Side-chain changes in a nanobody directed at a pentapeptide repeat protein

Target, a pentapeptide repeat-containing protein from Oscillatoriales (possibly one domain of it): MANQKSLDKLQKLIQGTKNQAINDADETTNQKLTNNFAGVNLEYADLSLSDLDDINLSDAILRSAYLLCANLKRTNFSNSDLSHANLSGAIMWFANFSKVNFQGADLRGASFRGANLQGANLEGANLWRSEITNSKLIETNLTNANLTRANLRNSNLTNANFSYAELNDANLNEANLKGTNFSHANLTDVSL

Starting binder, a nanobody (VHH): QVQLQESGGGLVQAGGSLRLSCAASGQTSSINVMGWFRQAPGKEREFVALIKLSNGNTYYADSVQGRFTISRDNAETTVYLQMNSLKPEDTAVYYCAAKNPRLGGYFDDFAYWGQGTQVTVSS

Predicted starting complex, target first:
Amino acid sequence: MANQKSLDKLQKLIQGTKNQAINDADETTNQKLTNNFAGVNLEYADLSLSDLDDINLSDAILRSAYLLCANLKRTNFSNSDLSHANLSGAIMWFANFSKVNFQGADLRGASFRGANLQGANLEGANLWRSEITNSKLIETNLTNANLTRANLRNSNLTNANFSYAELNDANLNEANLKGTNFSHANLTDVSL
Amino acid sequence: QVQLQESGGGLVQAGGSLRLSCAASGQTSSINVMGWFRQAPGKEREFVALIKLSNGNTYYADSVQGRFTISRDNAETTVYLQMNSLKPEDTAVYYCAAKNPRLGGYFDDFAYWGQGTQVTVSS
Repeated sequence: MANQKSLDKLQKLIQGTKNQAINDADETTNQKLTNNFAGVNLEYADLSLSDLDDINLSDAILRSAYLLCANLKRTNFSNSDLSHANLSGAIMWFANFSKVNFQGADLRGASFRGANLQGANLEGANLWRSEITNSKLIETNLTNANLTRANLRNSNLTNANFSYAELNDANLNEANLKGTNFSHANLTDVSL
Repeated sequence: QVQLQESGGGLVQAGGSLRLSCAASGQTSSINVMGWFRQAPGKEREFVALIKLSNGNTYYADSVQGRFTISRDNAETTVYLQMNSLKPEDTAVYYCAAKNPRLGGYFDDFAYWGQGTQVTVSS
């Protein structure tokens, strides 16, 4: 499952940033320590097409990182900073993005199928043609986001904020819209 | 200043195989992602496969997953597309493309493109 080449690469990148929280972690726990990168600084890192599935990147700094087409299935990004990162085409099925900062991120064509985005900040993010099916977007900030042609089918959007968002041609079929804010959103041709 | 030259296209019967090559020349140190796109007549160009030159990691369109394999030869800065179990729906002009992922843009926005090579799959 985990691609050892990608894990070795990530460890090399971490060593280059001088933040060694993982290097100082308890080394008595074999496989878990090699998959635990909580709190690491990967700002501007080139992780494009990397296999990063099943790892822990909670509380990490990934500002402006390049994650183009990365495999992020079941990756834990809770509380991490991915502002202005490029995740276009990334596969993030069942990943944990609770309270993540995605402000201004490029998420075009990315897939969040089954992901947890509860409380995440996606203000101004570009989600054009993204797949966000069966996802939790409870209390998520999507103000000014571009969701043109996005697929949000069967997602929980309870109390999400889509004010000023572009939702042209988006699919909201079977979504839970309780308390969802669409003030000033463009809802042209939305599927319900 | 990167030039891409495709080869290996042609006519093949359904169920057959074909291998495309794309050699990069020029300032190849400025690229780290290469891949293949295709365009059938009257259709939009579509993504096929990508490979990262530095580590060999790959990314495939759903329509080709399991049938096509992208690979690399970094000594020659060359990528290959092995296309197995070909279907008439795979008929298209295949384009090689290259980019530096650090320059941003959508995964489909590539800076360098080859001239294309025709693949025709007969029924």

The site lay mainly on target loops. It offered a hydrophobic patch (L49, L68, C69, I91), the aromatic residues Y44 and Y66, polar S48, N86 and S88, and charges at D46 and R108. The starting binder met it chiefly through CDR2 and CDR3. Residues are numbered sequentially along each chain, not by an antibody scheme.

All structures and outcomes came from a prediction model, not from experiment. Each mutant was made from the running best, initially the starting binder, and compared with it.

1. The binder was changed by P101->V/Y106->A, both in CDR3, and what followed for predicted binding was impairment. P101 had rested on target S48, and Y106 against target S88, R108 and W128. The mutant could not be placed reliably on the target. Losing proline's backbone restraint together with a broad aromatic surface may have unsettled the loop.

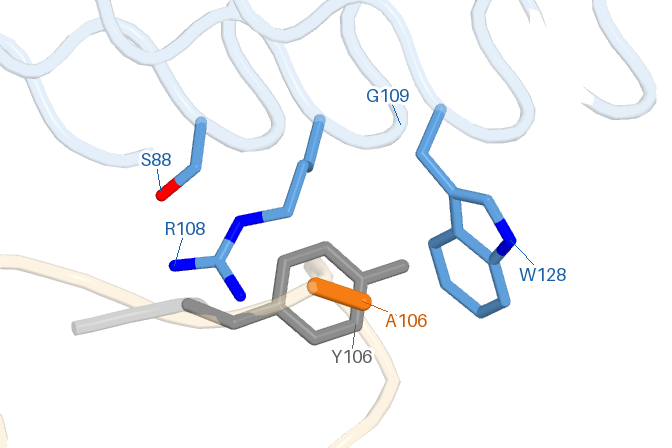
Y106->A beside target S88, R108 and W128, with the old side chain gray, the new one orange and target residues blue. Dashes in these pictures mark polar contacts in a single prediction; some don't hold up in repeat predictions, and the text doesn't count them.

2. The effect of R102->L/G105->R, in CDR3, on predicted binding was negative. R102 had hydrogen-bonded to the backbone of target Y44 and both packed and bonded with target Y66, while the G105 backbone bonded to target N86. No dependable complex emerged. Leucine has no side-chain hydrogen-bond donor, and arginine may have crowded the space around glycine.

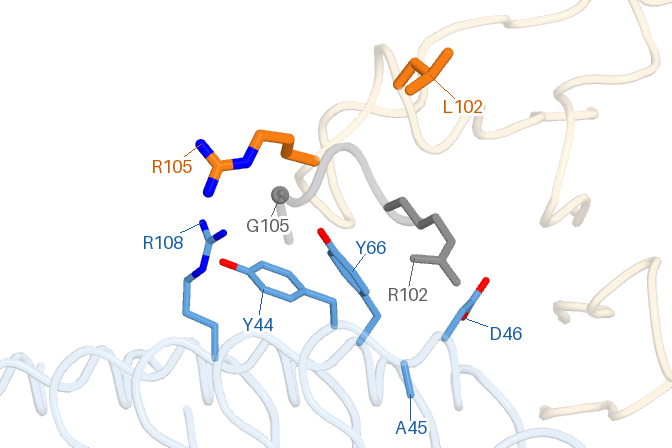
R102->L/G105->R laid onto the earlier pose, near target Y44, D46, Y66 and R108.

3. For L50->M/Y59->S, in CDR2, the predicted binding verdict was unfavorable. L50 had only grazed the target's hydrophobic patch, whereas Y59 covered target L49, C69 and I91 and bonded to the backbone of target G89. The mutant's position was uncertain. Serine was plausibly too small and polar to replace the ring, although methionine may also have contributed.

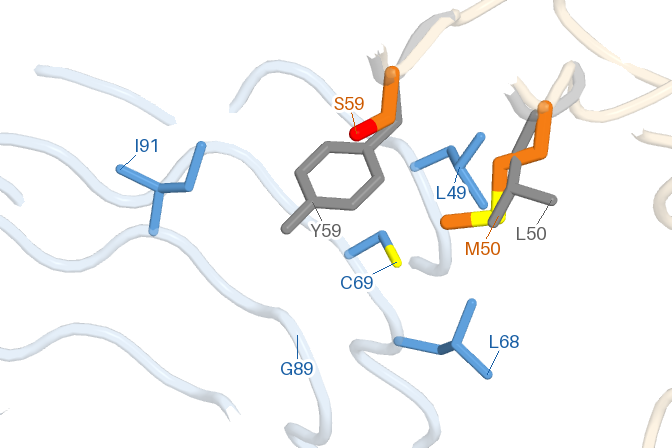
L50->M/Y59->S laid onto the earlier pose, near target L49, C69, G89 and I91.

4. The changes N57->R/R102->V, in CDR2 and CDR3, impaired predicted binding. N57 had packed against target L49 and hydrogen-bonded to its backbone, and R102 had engaged target Y44 and Y66. The model settled on no clear arrangement. Arginine may have been too long for asparagine's close backbone contact, and valine had neither the reach nor the donors of R102.

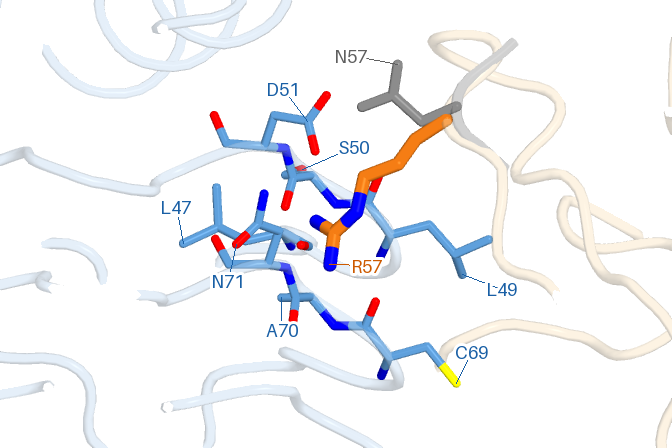
N57->R laid onto the earlier pose, near target L49, S50 and D51.

5. The effect of L103->R/D108->G, in CDR3, on modelled binding was negative. Neither binder residue had touched the target consistently, yet the mutant could not be docked with confidence. The contacts did not explain this result, though an added positive charge, a lost negative one and a flexible glycine could have altered the loop's shape.

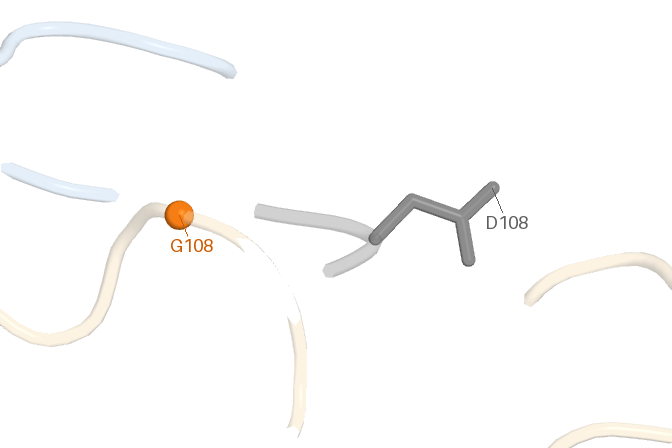
Binder D108->G laid onto the earlier pose, with no target residue close enough to be drawn.

6. With V33->M/P101->R, in CDR1 and CDR3, the predicted verdict was unfavorable. V33 had lain against target L49, and P101 against target S48. No trustworthy binding geometry was found. Both replacements were longer than the compact residues they succeeded and may have held the surfaces apart.

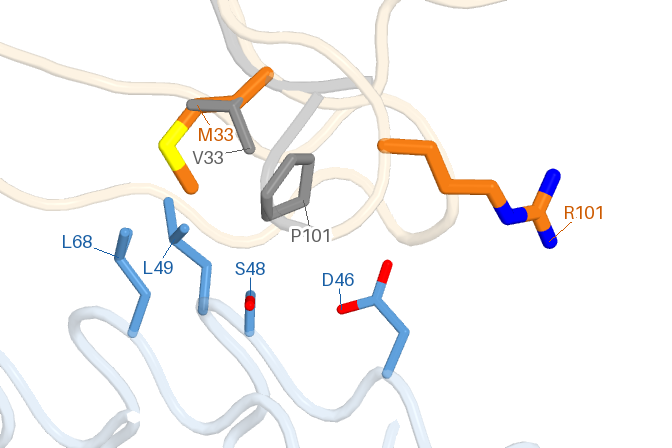
V33->M/P101->R laid onto the earlier pose, near target D46, S48, L49 and L68.

7. The binder was changed by K52->R/G105->V, in CDR2 and CDR3, and predicted binding was impaired. K52 had formed a salt bridge with target D46 and hydrogen bonds to the backbone of target D46 and S48; G105 had bonded to target N86. The mutant's placement was unresolved. Arginine preserved the charge but not the shape of lysine's compact tip, while branched valine may have forbidden a backbone conformation open to glycine.

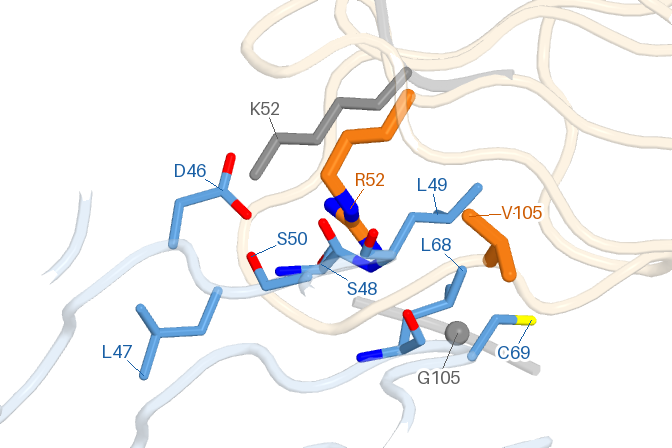
K52->R/G105->V laid onto the earlier pose, near target D46, S48, L49 and L68.

8. The effect of N55->S/Y106->A, in CDR2 and CDR3, on predicted binding was positive. Binder position 55 made no lasting contact before or after. Where Y106 had met target S88, R108 and W128, A106 packed on target L68 and S88 and bonded to S88 through its backbone. The bond to target N86 passed from G105 to G104, and binder D109 gained a salt bridge with target R108. Meanwhile Y59 lost contact with target L49, and R102 its backbone bond to target Y66. The smaller residue may have let CDR3 reseat, but it had not helped in mutant 1, so alanine alone could not be credited. This mutant became the running best.

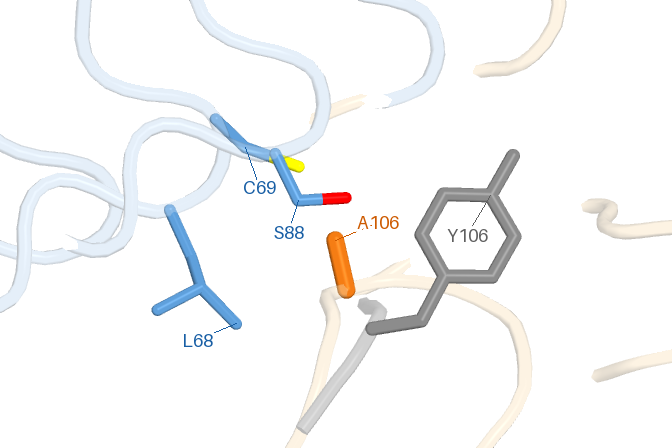
Y106->A near target L68, C69 and S88, with the old binder laid onto the new pose.

9. For G104->F/F107->I, in CDR3, the predicted verdict was strongly unfavorable. The G104 backbone had bonded to target N86, and F107 had lain on target C69 and G89. No convincing complex was obtained. A ring at 104 may have obstructed the backbone's approach, and isoleucine lacked the flat face suited to lying over a target glycine.

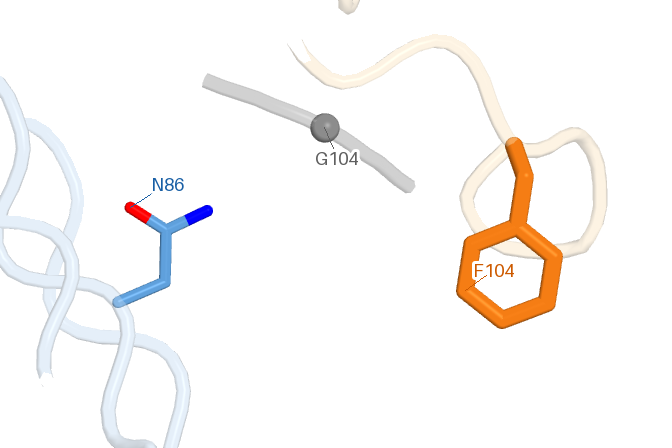
G104->F laid onto the earlier pose, near target N86.

10. The changes T58->A/D108->G, in CDR2 and CDR3, severely impaired predicted binding. T58 had merely brushed target L49, but binder D108 by now formed a salt bridge with target R108, which glycine could not supply. The mutant lacked a well-defined position. Since D108->G had also accompanied a decline in mutant 5, before that bridge existed, the aspartate may additionally have supported the loop.

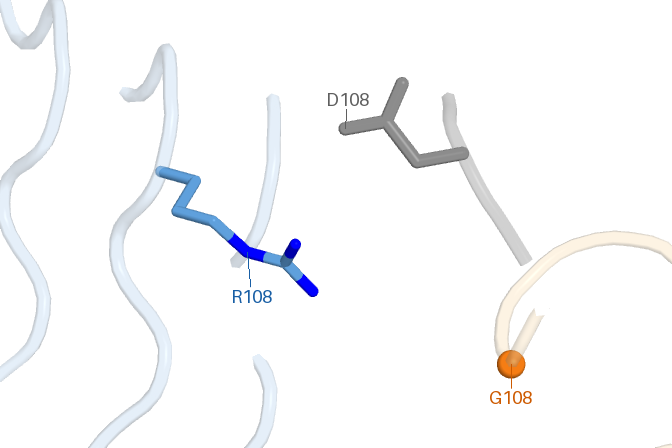
Binder D108->G laid onto the earlier pose, near target R108.

11. The effect of P101->V/D108->E, in CDR3, on predicted binding was strongly negative. P101 had been in marginal contact with target D46, S48, Y66 and L68, and binder D108 had paired with target R108. The model could not orient the mutant reliably. Glutamate kept the charge, so its extra length or the loss of proline's rigidity may have been responsible.

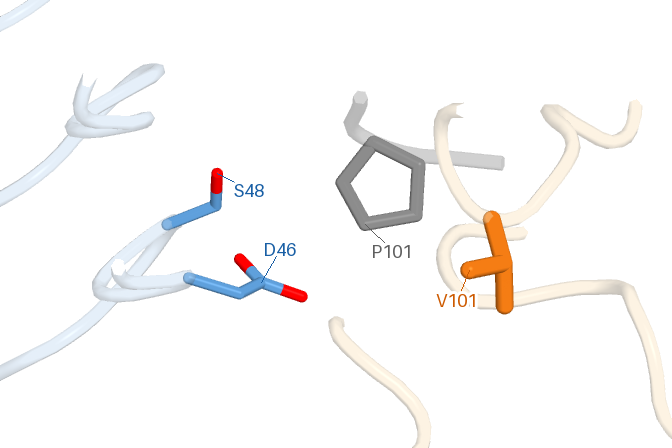
P101->V laid onto the earlier pose, near target D46 and S48.

12. With Y59->F/P101->V, in CDR2 and CDR3, the predicted verdict was strongly favorable. F59 gave up tyrosine's hydrogen bond to target G89 but added target L49 to its packing on C69 and I91. V101 settled against target S48, which proline had only skimmed. The bond to target N86 returned from G104 to G105, and F107 took over from A106 in packing and bonding with target S88. A wholly nonpolar ring plausibly suited the hydrophobic patch. Valine had appeared in the poorer mutants 1 and 11, so any benefit from it seemed to depend on its surroundings. Both changes were carried into the new running best.

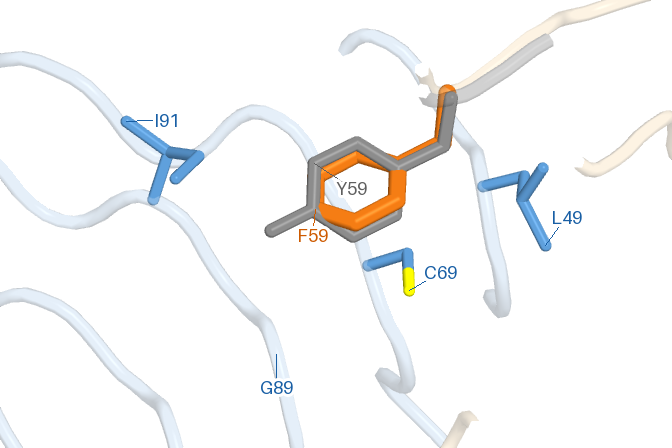
Y59->F near target L49, C69, G89 and I91.

13. The binder was changed by F59->V/V101->W, and what followed for predicted binding was severe impairment. V59 still touched target L49 and C69 but no longer reached I91. W101 spread from target S48 onto L49, L68 and C69. Broader contact at 101 thus did not ensure a better design: the indole may have intruded on the patch while valine left its edge uncovered.

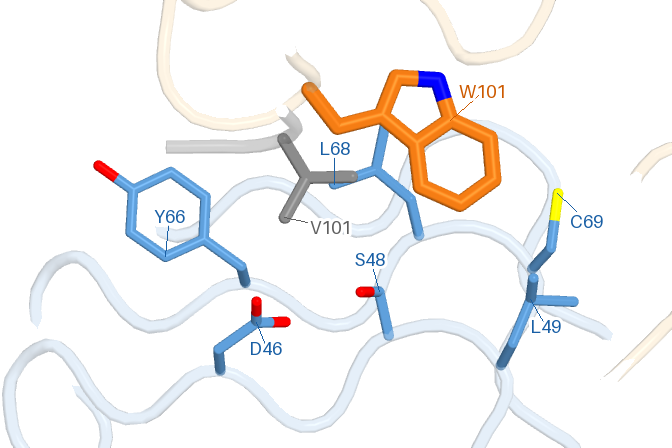
V101->W near target S48, L49, L68 and C69.

14. The effect of V101->I/A106->Y, in CDR3, on modelled binding was strongly negative. I101 added target L68 to the contact with S48. Whereas A106 had packed only on target R108, tyrosine also regained target S88 and W128. The contacts alone did not account for the decline, although extra bulk at either position may have hindered close seating of the loop.

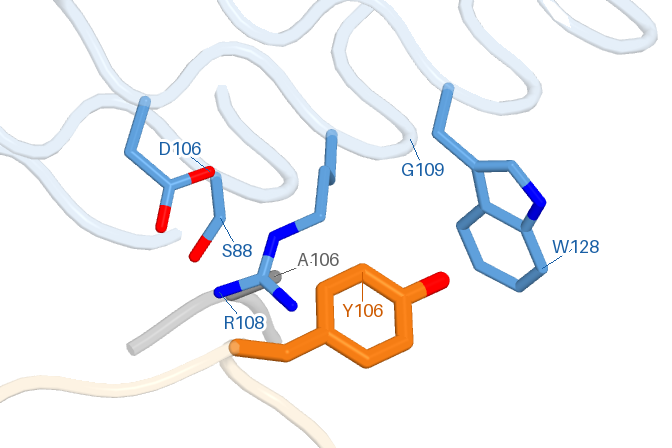
A106->Y near target S88, R108 and W128.

15. For N57->I/R102->L, in CDR2 and CDR3, the predicted verdict was strongly unfavorable. N57 had bonded to the backbone of target L49, and R102 to that of target Y44 while lying on Y66. The mutant had no credible placement. Both new side chains could offer packing but no hydrogen bonds, suggesting, with mutants 2 and 4, that these backbone groups needed well-placed polar partners.

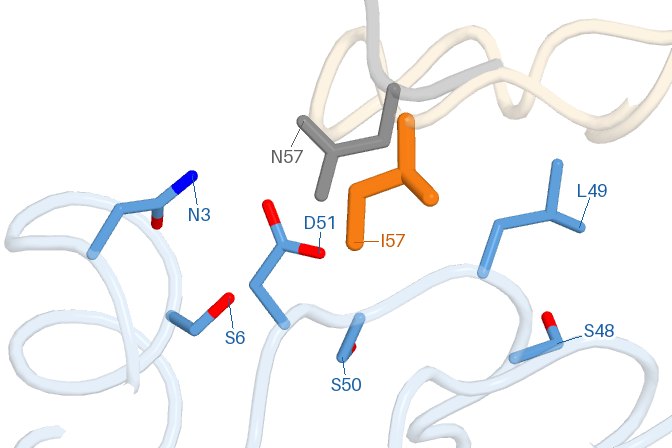
N57->I laid onto the earlier pose, near target S48, L49, S50 and D51.

16. The changes F59->L/A106->V, in CDR2 and CDR3, severely impaired predicted binding. F59 had spanned target L49, C69 and I91, and A106 had rested on target R108. The resulting complex was too uncertain to interpret. Leucine kept the hydrophobicity but lacked the ring's breadth, and branched valine may have fitted poorly in alanine's place.

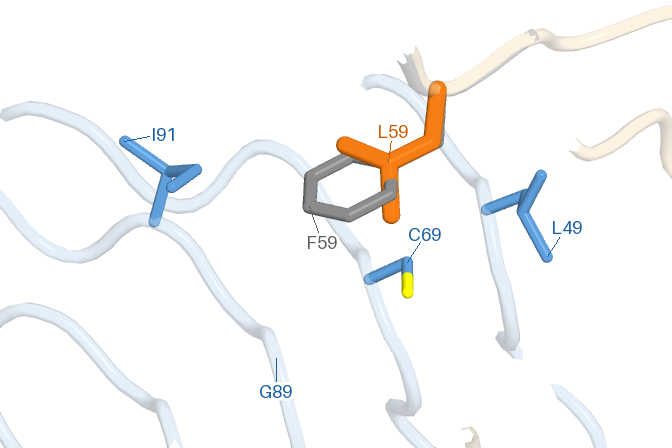
F59->L laid onto the earlier pose, near target L49, C69, G89 and I91.

The best design overall was mutant 12, carrying N55->S/Y59->F/P101->V/Y106->A. Its predicted binding was far better than that of the starting binder, and its interface was modelled with confidence.

Final sequence: QVQLQESGGGLVQAGGSLRLSCAASGQTSSINVMGWFRQAPGKEREFVALIKLSSGNTFYADSVQGRFTISRDNAETTVYLQMNSLKPEDTAVYYCAAKNVRLGGAFDDFAYWGQGTQVTVSS

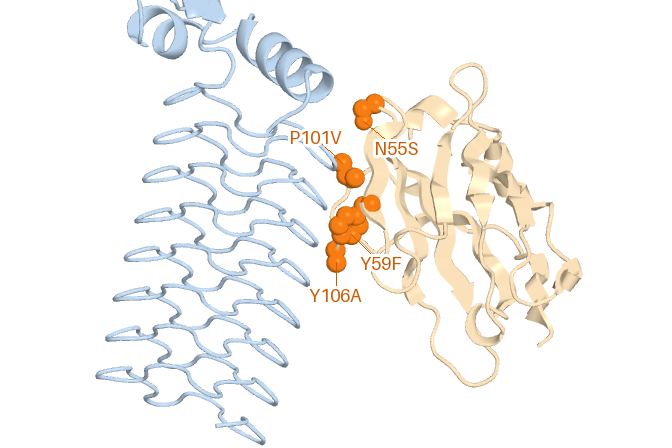
The whole final complex, with the target pale blue, the binder pale orange and side chains that differ from the start as orange spheres.

Because changes were always paired, the preferences at individual positions remain inferences. The predictions favored aromatic cover of the target's hydrophobic patch, with binder F59 over L49, C69 and I91, and binder F107 over C69, S88 and G89. Around it they favored precisely placed polar groups: binder K52 at target D46 and S48, despite the nearby like charge of target K9, binder N57 at the backbone of target L49, and binder R102 at target Y44 and Y66.

Elsewhere in CDR3 they favored compact residues, with V101 against target S48, A106 against target R108, and glycines at 104 and 105, where the backbone approached target N86. Binder D108 was best left unchanged, although its salt bridge was not among the final contacts. On these predictions, a binder for this target should avoid losing the rings at 59 and 107, adding bulk at 101 or 104 to 106, and replacing the hydrogen-bonding side chains at 57 and 102 with hydrophobic ones.